The target was a DUF2283 domain-containing protein from Streptomyces, or possibly one domain of it: MTPERYELVFADGAEGEEDVVIVSRTEYTGAGGHPVYVDPSGIVRAEISDQGEVRILASGAGQVPARVLRARALS

The starting binder was an antibody Fv: VH: QVQLVQSGAEVKKPGASVKVSCKAFGYTFTSNLIHWVRQAPGQGLEWVGWINPKNGNTNYAQKFQGRVTMTRDTSISTAYMELSRLRSDDTAVYYCARYDFYPIPQLIWGQGTMVTVSS VL: DIQMTQSPSSVSASVGDRVTIACRASESVGIFLNWYQQRPGKAPQLLIYAASNLKSGVPSRFSGSGSGTDFTLTINSLQPEDFATYYCQQDFGSHITFGGGTKLEIK

Backbone model:
Amino acid sequence: MTPERYELVFADGAEGEEDVVIVSRTEYTGAGGHPVYVDPSGIVRAEISDQGEVRILASGAGQVPARVLRARALS
Amino acid sequence: QVQLVQSGAEVKKPGASVKVSCKAFGYTFTSNLIHWVRQAPGQGLEWVGWINPKNGNTNYAQKFQGRVTMTRDTSISTAYMELSRLRSDDTAVYYCARYDFYPIPQLIWGQGTMVTVSS
Amino acid sequence: DIQMTQSPSSVSASVGDRVTIACRASESVGIFLNWYQQRPGKAPQLLIYAASNLKSGVPSRFSGSGSGTDFTLTINSLQPEDFATYYCQQDFGSHITFGGGTKLEIK
Repeated sequence: MTPERYELVFADGAEGEEDVVIVSRTEYTGAGGHPVYVDPSGIVRAEISDQGEVRILASGAGQVPARVLRARALS
Repeated sequence: QVQLVQSGAEVKKPGASVKVSCKAFGYTFTSNLIHWVRQAPGQGLEWVGWINPKNGNTNYAQKFQGRVTMTRDTSISTAYMELSRLRSDDTAVYYCARYDFYPIPQLIWGQGTMVTVSS
Repeated sequence: DIQMTQSPSSVSASVGDRVTIACRASESVGIFLNWYQQRPGKAPQLLIYAASNLKSGVPSRFSGSGSGTDFTLTINSLQPEDFATYYCQQDFGSHITFGGGTKLEIK
């Protein structure tokens, strides 16, 4: 079963600070053949494997994609 | 070690079909896409499409829609690419490649299969 | 499909030279641009991923830069073993595509 949502935890550059974003499955796939997930604003976009491996495709206007610390599947 | 081993060279006449095989070793075959890329003699790399071995889903380059079929047999960890209605400009080395996107994005290539189409 | 255009198509250079190869995408691919080296008779090998990251074991004379639509591969202090064809490749979308290639000849 492909999860409908993930909780993504990002490092924001500040020591001890973590940003949490909830992303939902779209109809699109990435280069790895895995579903693309987006947050409600459409700013965070990620390809996530069935093993929970994450490739961030976008994480903010004009910014380099942020590093994901962990991803957790949500029902 | 991860390895993709392809079937041997083929010589075909125009109008025929060819089916190239790609057997995977050293990893769980269903965990990664298999991409197919070709290279005509002296020419650049041209993406043909991919197959997801887990569910059999495919995605083909527009140029090859209607002429290419990619399949797999998970029981023997083997992917296939079949190209029909061959023309002389289909002469190329055909590569299969495992796509890894984690931890780094890379293609892990098979040795290539030379397909020659001549009258 | 995202079109990748490389320039130049070939270059002739001497050992010790600096060589620069350009790659342009028809639409933004962010940083999802890789560089491959292909020696004659061999499958391509990854040099650089995500625009600027050297794959482990690749000599530091190779570097990559760029984002969006414009990317550059640079080889500093060219060595004889660098004779090969170089390809950019985008993996932003599900349809990966390659540039036309740049053949590097050592004169």

The site ran from the target's glycine-rich loop at T29 to H34, across strands bearing E53 and R55, to a loop from L57 to P65. Heavy L33, H35 and Y99 and light S94 met the glycine-rich loop, heavy F101 and Y102 lay on the strands, and light I31 and F32 covered the far loop. Salt bridges joined heavy K54 to target D50 and light D91 to target R55. Binder residues are marked heavy or light throughout, and numbering is sequential along each chain. All structures were generated by a model, and the effects on binding were predicted from them, not measured.

The first mutant combined heavy K54N with light D91E, altering the salt-bridge partners of target D50 and R55. The pair was predicted to diminish binding. No reliable pose emerged. Asparagine lacks lysine's charge and glutamate holds its charge farther out than aspartate, so either replacement could have disturbed an ion pair.

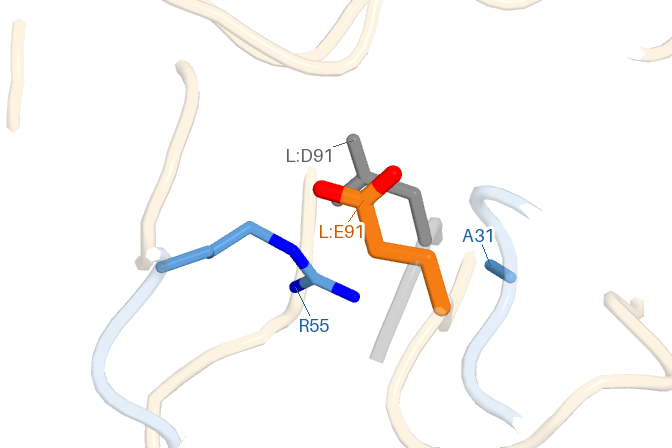
Light D91E is shown near target A31 and R55, with the old side chain gray, the new one orange and target residues blue. Each close-up shows one of several predicted models, with close polar atoms joined by dashes; some don't hold up in repeat predictions, and the text doesn't count them.

Light D91Q came next, at a residue that held target R55 through both its charge and a backbone hydrogen bond. Predicted affinity fell. The model could not place this mutant with confidence, but a neutral amide cannot form a salt bridge, which probably accounted for the loss.

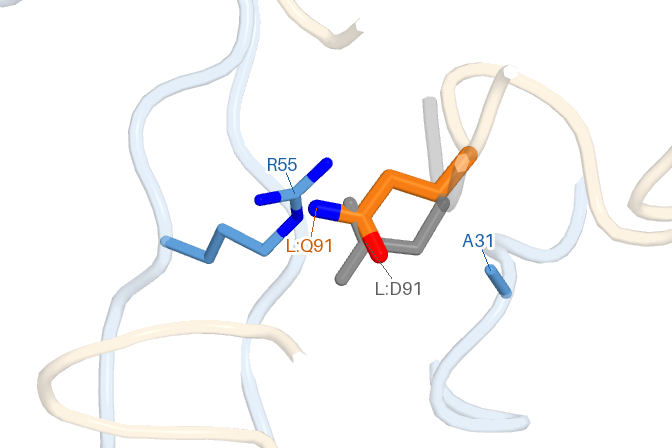
Light D91Q is shown with target A31 and R55.

Heavy L33N replaced a CDR-H1 leucine that rested against target G32 and G33. By the model, this mutant was more likely to bind, and it became the best design so far. The asparagine kept the contact with target G32 and hydrogen-bonded to the backbone of A31. Heavy N52 also gained a hydrogen bond to the target G33 backbone, while heavy W50 reached target T29 and heavy F101 reached target E47. Glycine-rich loops leave their backbone accessible, so a small polar side chain probably suited this one better than leucine.

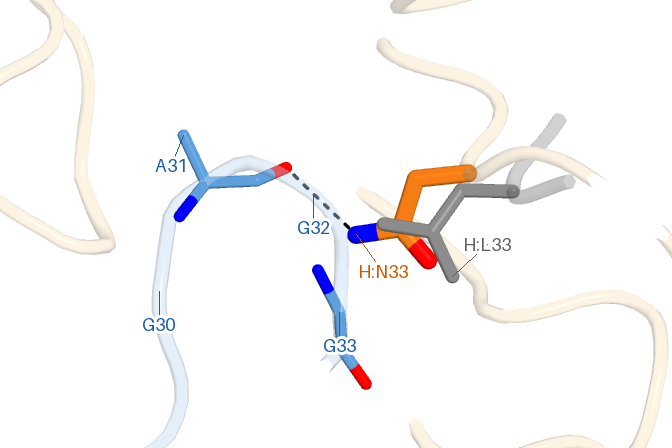
Heavy L33N is shown beside target G30 through G33.

On that background, heavy Y99W was paired with light F92D. The tyrosine had lain against target A31 and G32, and the phenylalanine against target R45 and L57. Predicted affinity dropped, and the binding geometry was uncertain. Tryptophan may have crowded the loop, or aspartate may have been a poor neighbor for target L57.

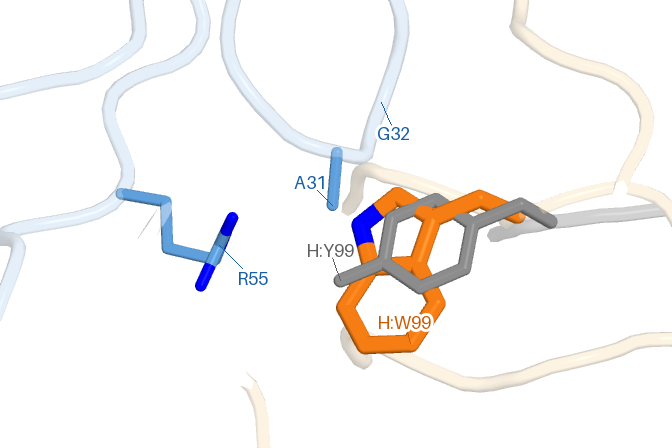
Heavy Y99W is shown with target A31, G32 and R55.

Heavy N33D and light I96V changed two neighbors of target A31, the first hydrogen-bonded to its backbone and the second only grazing it. The model rated the mutant less likely to bind than the best design so far and offered no dependable pose. Aspartate's side chain cannot donate a hydrogen bond to a backbone carbonyl, a plausible cause, though the valine's share was unknown.

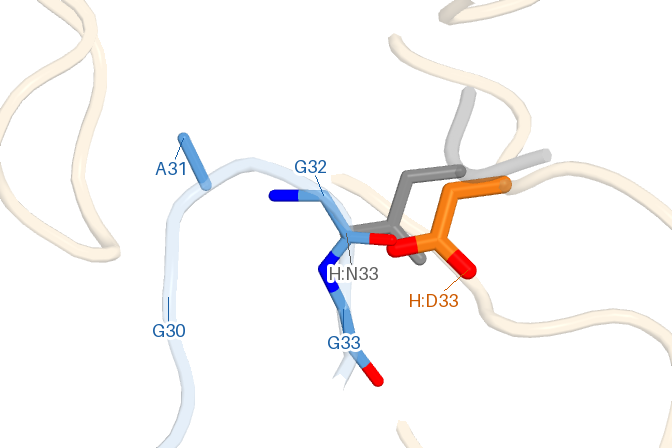
Heavy N33D is shown beside target G30 through G33.

Heavy N57D in CDR-H2 and heavy D100N in CDR-H3 altered two residues with no consistent hold on the target. Together they were predicted to boost binding, and both were carried forward. Neither new side chain made a lasting contact, while packing was lost between heavy F101 and target S49 and between light F92 and target R45. The contacts did not explain the gain, and neither replacement could be credited alone.

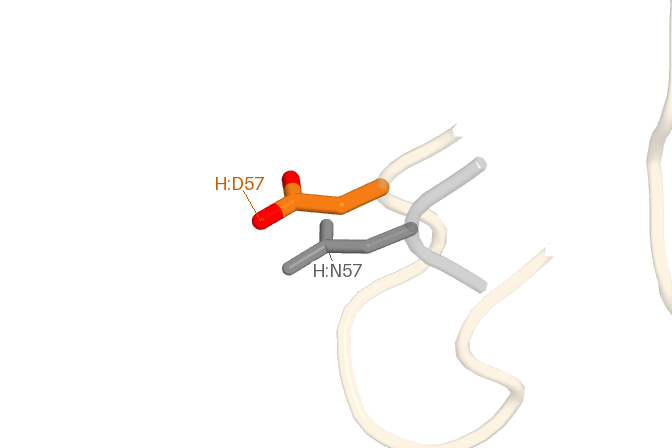
Heavy N57D is shown with no target residue near enough to draw.

Light S94R replaced a CDR-L3 serine that hydrogen-bonded to the backbone of target T29 and sat against G30. Predicted affinity fell sharply. The arginine only brushed target T29 to A31, and heavy H35 and W50 lost their packing on that loop, although heavy N33 gained a hydrogen bond to the target G32 backbone. The long side chain seemed unable to reproduce serine's close fit.

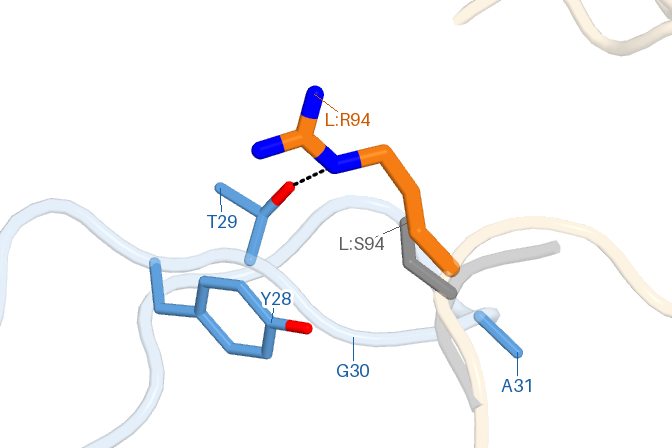
Light S94R is shown with target Y28 through A31.

Heavy F101E put an acid in place of the CDR-H3 ring that spanned target H34, E47, E53, V54 and R55. This mutant was far less likely to bind, by the model, and had no trustworthy pose. It probably suffered both from losing a broad packing surface and from bringing negative charge near target E47 and E53.

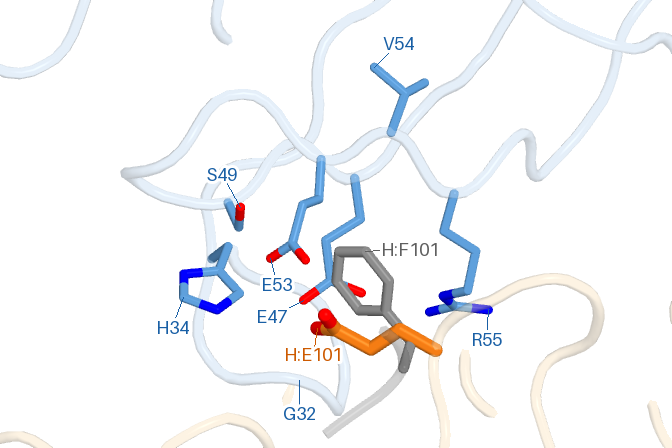
Heavy F101E is shown among target H34, E47, S49, E53, V54 and R55.

Heavy Y102S came with light S94Q, changing a tyrosine that leaned on target E53 and the serine bonded to the target T29 backbone. The combination was predicted to diminish binding greatly. Both new residues still touched those partners, but light Q94 lacked the hydrogen bond and the contact with target G30, and light F32 slipped off target P65. This again suggested that serine fitted the loop best, though removing the tyrosine ring may also have mattered.

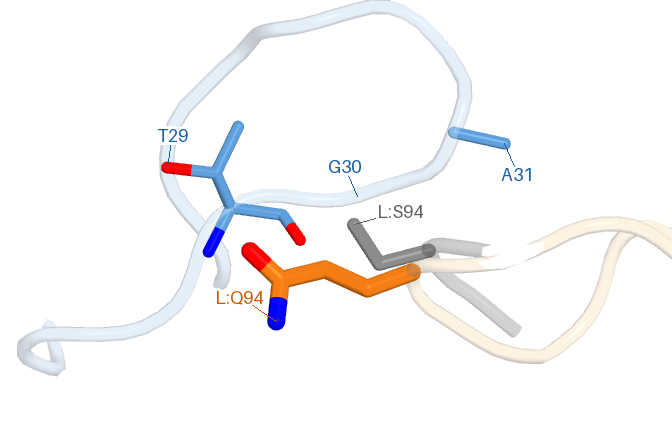
Light S94Q is shown with target T29, G30 and A31.

Heavy F101D and light S94A revisited the ring on the target's strands and the serine at target T29 and G30. A large fall in predicted affinity followed, with no settled pose. Aspartate would face the same acidic surroundings as glutamate had, and alanine has no hydroxyl for hydrogen bonding, so both could have contributed.

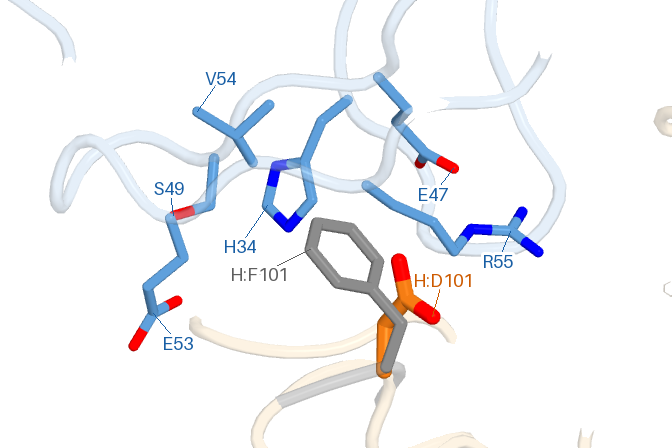
Heavy F101D is laid onto the earlier design's pose, among target H34, E47, S49, E53, V54 and R55.

Light F92Q changed a ring that by then made only glancing contact with target R45 and L57. The model judged binding less likely. The glutamine settled against target A58, and heavy N33 gained contacts along target A31 to G33. Those additions did not account for the decline, although a hydrophobic side chain may have been preferable near target L57.

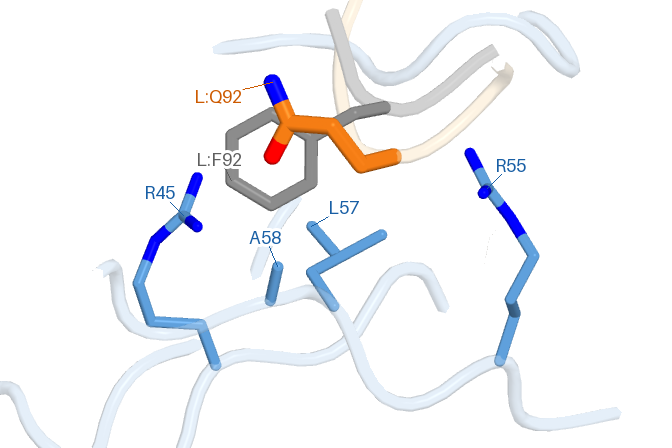
Light F92Q is shown with target R45, R55, L57 and A58.

Light G30D added a side chain to a CDR-L1 glycine that just reached target Q63. Predicted affinity went down. The aspartate merely skimmed target L57 and A58, and light F32 lost its contact with target P65. Glycine may have allowed a loop shape that aspartate disfavored.

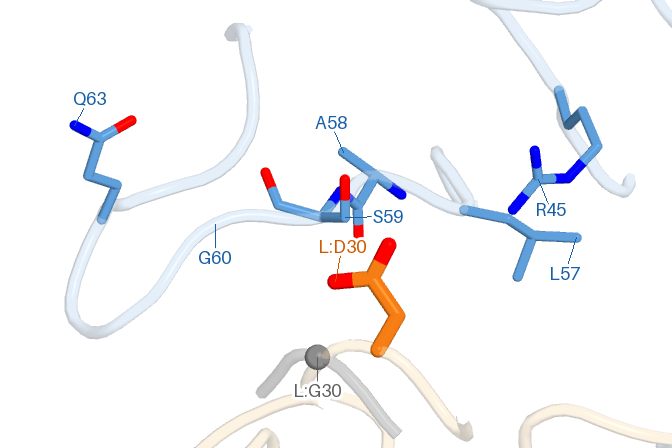
Light G30D is shown near target R45, L57 through G60, and Q63.

Light D91Y exchanged the acid paired with target R55 for an aromatic ring. The replacement was predicted to diminish binding severely, and the model could not dock the mutant convincingly. As with glutamine, the charge was gone, and the added bulk may have deepened the loss.

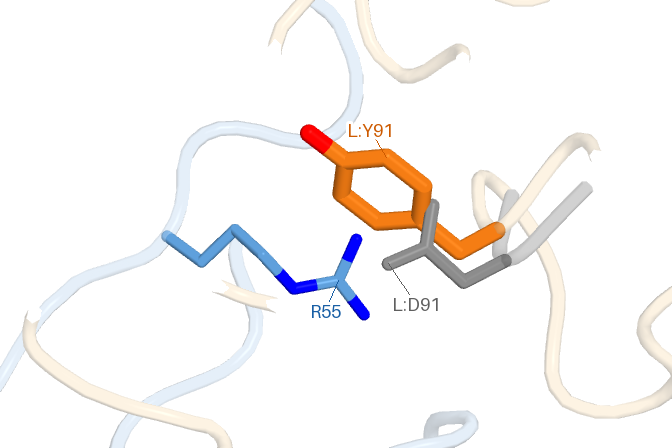
Light D91Y is shown with target R55.

Heavy Y102R placed a positive charge where tyrosine had rested on target E53. By the model, binding became much less likely. The arginine touched target E53 without forming a salt bridge. Heavy F101 and P105 picked up contacts with target S49 and R55 respectively, while heavy H35 lost its packing on target A31. The ring probably supplied a shape or support for CDR-H3 that a complementary charge could not replace.

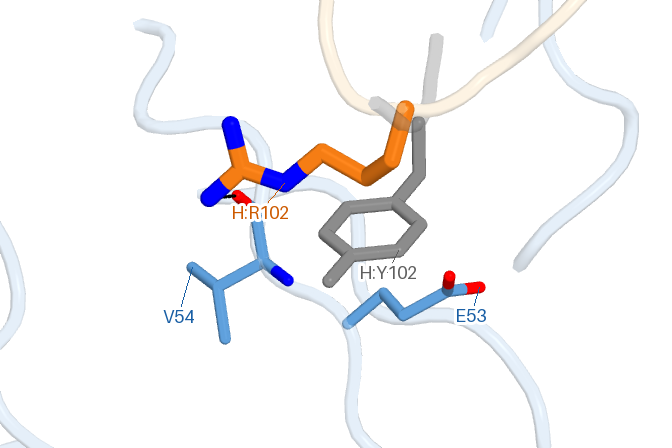
Heavy Y102R is shown with target E53 and V54.

Heavy N33W and heavy K54Y introduced aromatics at the asparagine bonded to target A31 and the lysine paired with target D50. Predicted affinity dropped steeply, and no credible pose was found. Tryptophan may have been too large for the loop and tyrosine could not keep the salt bridge, but their effects were not separable.

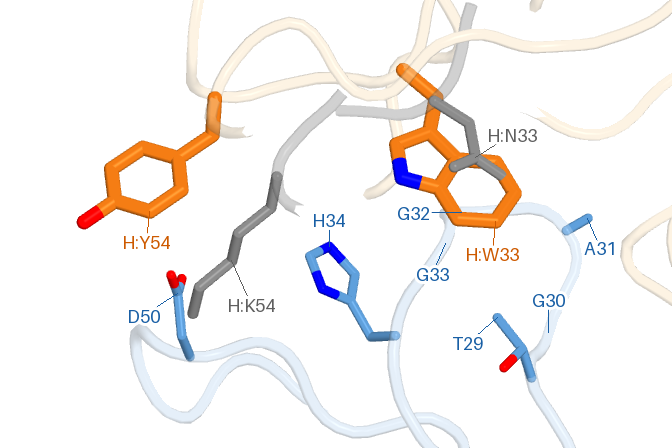
Heavy N33W and K54Y are shown with target T29 through H34 and D50.

Light F32N replaced a CDR-L1 ring that lay across target R55, L57 and P65. Predicted affinity rose, making this the best design so far. The asparagine stayed against target L57 and hydrogen-bonded to the backbone of I56 and A58. Light G30 gained a backbone-to-backbone hydrogen bond with target A58, heavy Y99 hydrogen-bonded to target R55, and heavy F101 regained target S49. The smaller amide probably let CDR-L1 approach and satisfy backbone groups that a phenyl ring could not.

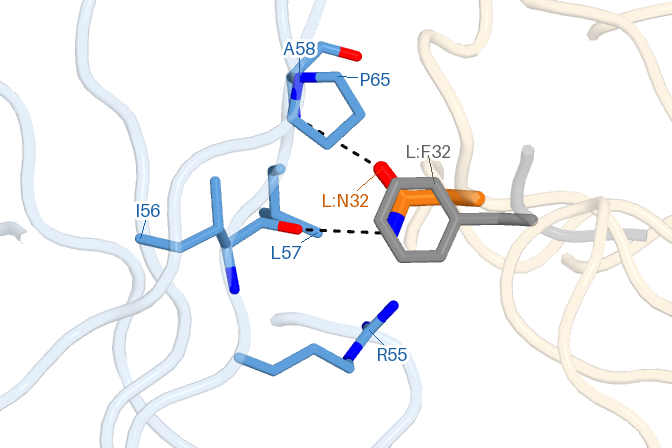
Light F32N is shown with target R55 through A58 and P65.

With that replacement kept, heavy N33S shortened the residue that bonded to target A31 and touched G32. Predicted affinity was essentially unchanged, and the asparagine was retained. Serine made the same contacts, and heavy Y99 added packing against target R55. Either small hydrogen-bond donor appeared to serve here.

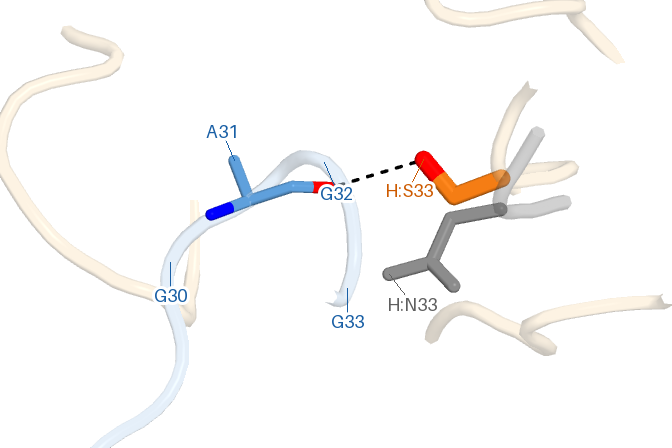
Heavy N33S is shown beside target G30 through G33.

Heavy H35F and light D91V changed a histidine hydrogen-bonded to the target A31 backbone and the aspartate paired with target R55. The model found this mutant far less likely to bind. The phenylalanine touched target A31 without the hydrogen bond, and the valine kept the backbone bond to target R55 without the salt bridge. Light G30 also lost its bond to target A58, and light N32 its hold on target I56 and L57. Losing either polar anchor may have loosened the wider interface.

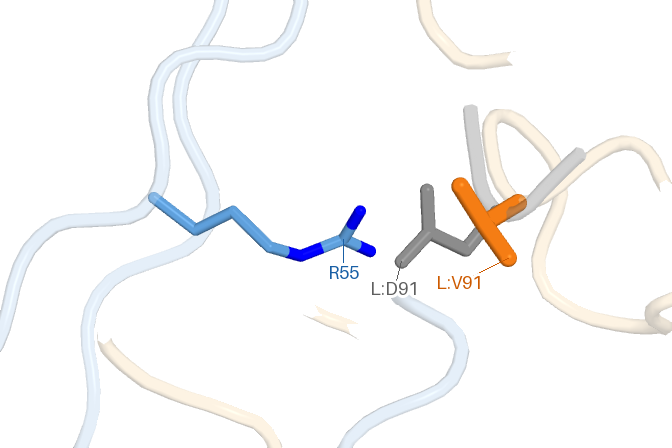
Light D91V is shown with target R55.

The best design overall carried heavy L33N, N57D and D100N with light F32N. By the model it was far more likely to bind than the starting Fv, although confidence in its interface was only moderate.

Its sequence was: VH: QVQLVQSGAEVKKPGASVKVSCKAFGYTFTSNNIHWVRQAPGQGLEWVGWINPKNGDTNYAQKFQGRVTMTRDTSISTAYMELSRLRSDDTAVYYCARYNFYPIPQLIWGQGTMVTVSS VL: DIQMTQSPSSVSASVGDRVTIACRASESVGINLNWYQQRPGKAPQLLIYAASNLKSGVPSRFSGSGSGTDFTLTINSLQPEDFATYYCQQDFGSHITFGGGTKLEIK

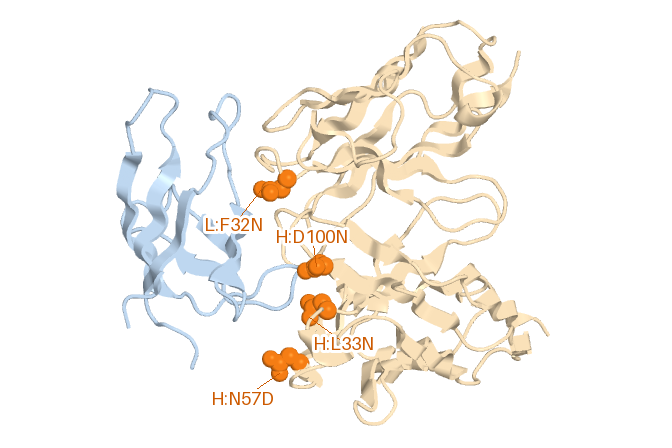
The whole final complex is shown with the target pale blue, the binder pale orange and the side chains that differ from the start as orange spheres.

The predictions favored compact polar side chains wherever the target exposed its backbone. At the glycine-rich loop that meant asparagine or serine at heavy 33, serine at light 94 and probably histidine at heavy 35. Along target I56 to A58 it meant asparagine at light 32, with glycine kept at light 30. Between those regions, they favored aspartate at light 91 against target R55 and aromatic rings at heavy 101 and 102 over the strands, with phenylalanine at light 92 near target L57. Heavy K54, paired with target D50, and heavy Y99 seemed worth keeping, though each was changed only alongside another residue, and heavy D57 and N100 were supported only as a pair. The predictions argued against acids at heavy 101, long side chains facing the glycine-rich loop, giving up the salt bridge to target R55, and trading a ring for a charge merely because an opposite charge lay nearby.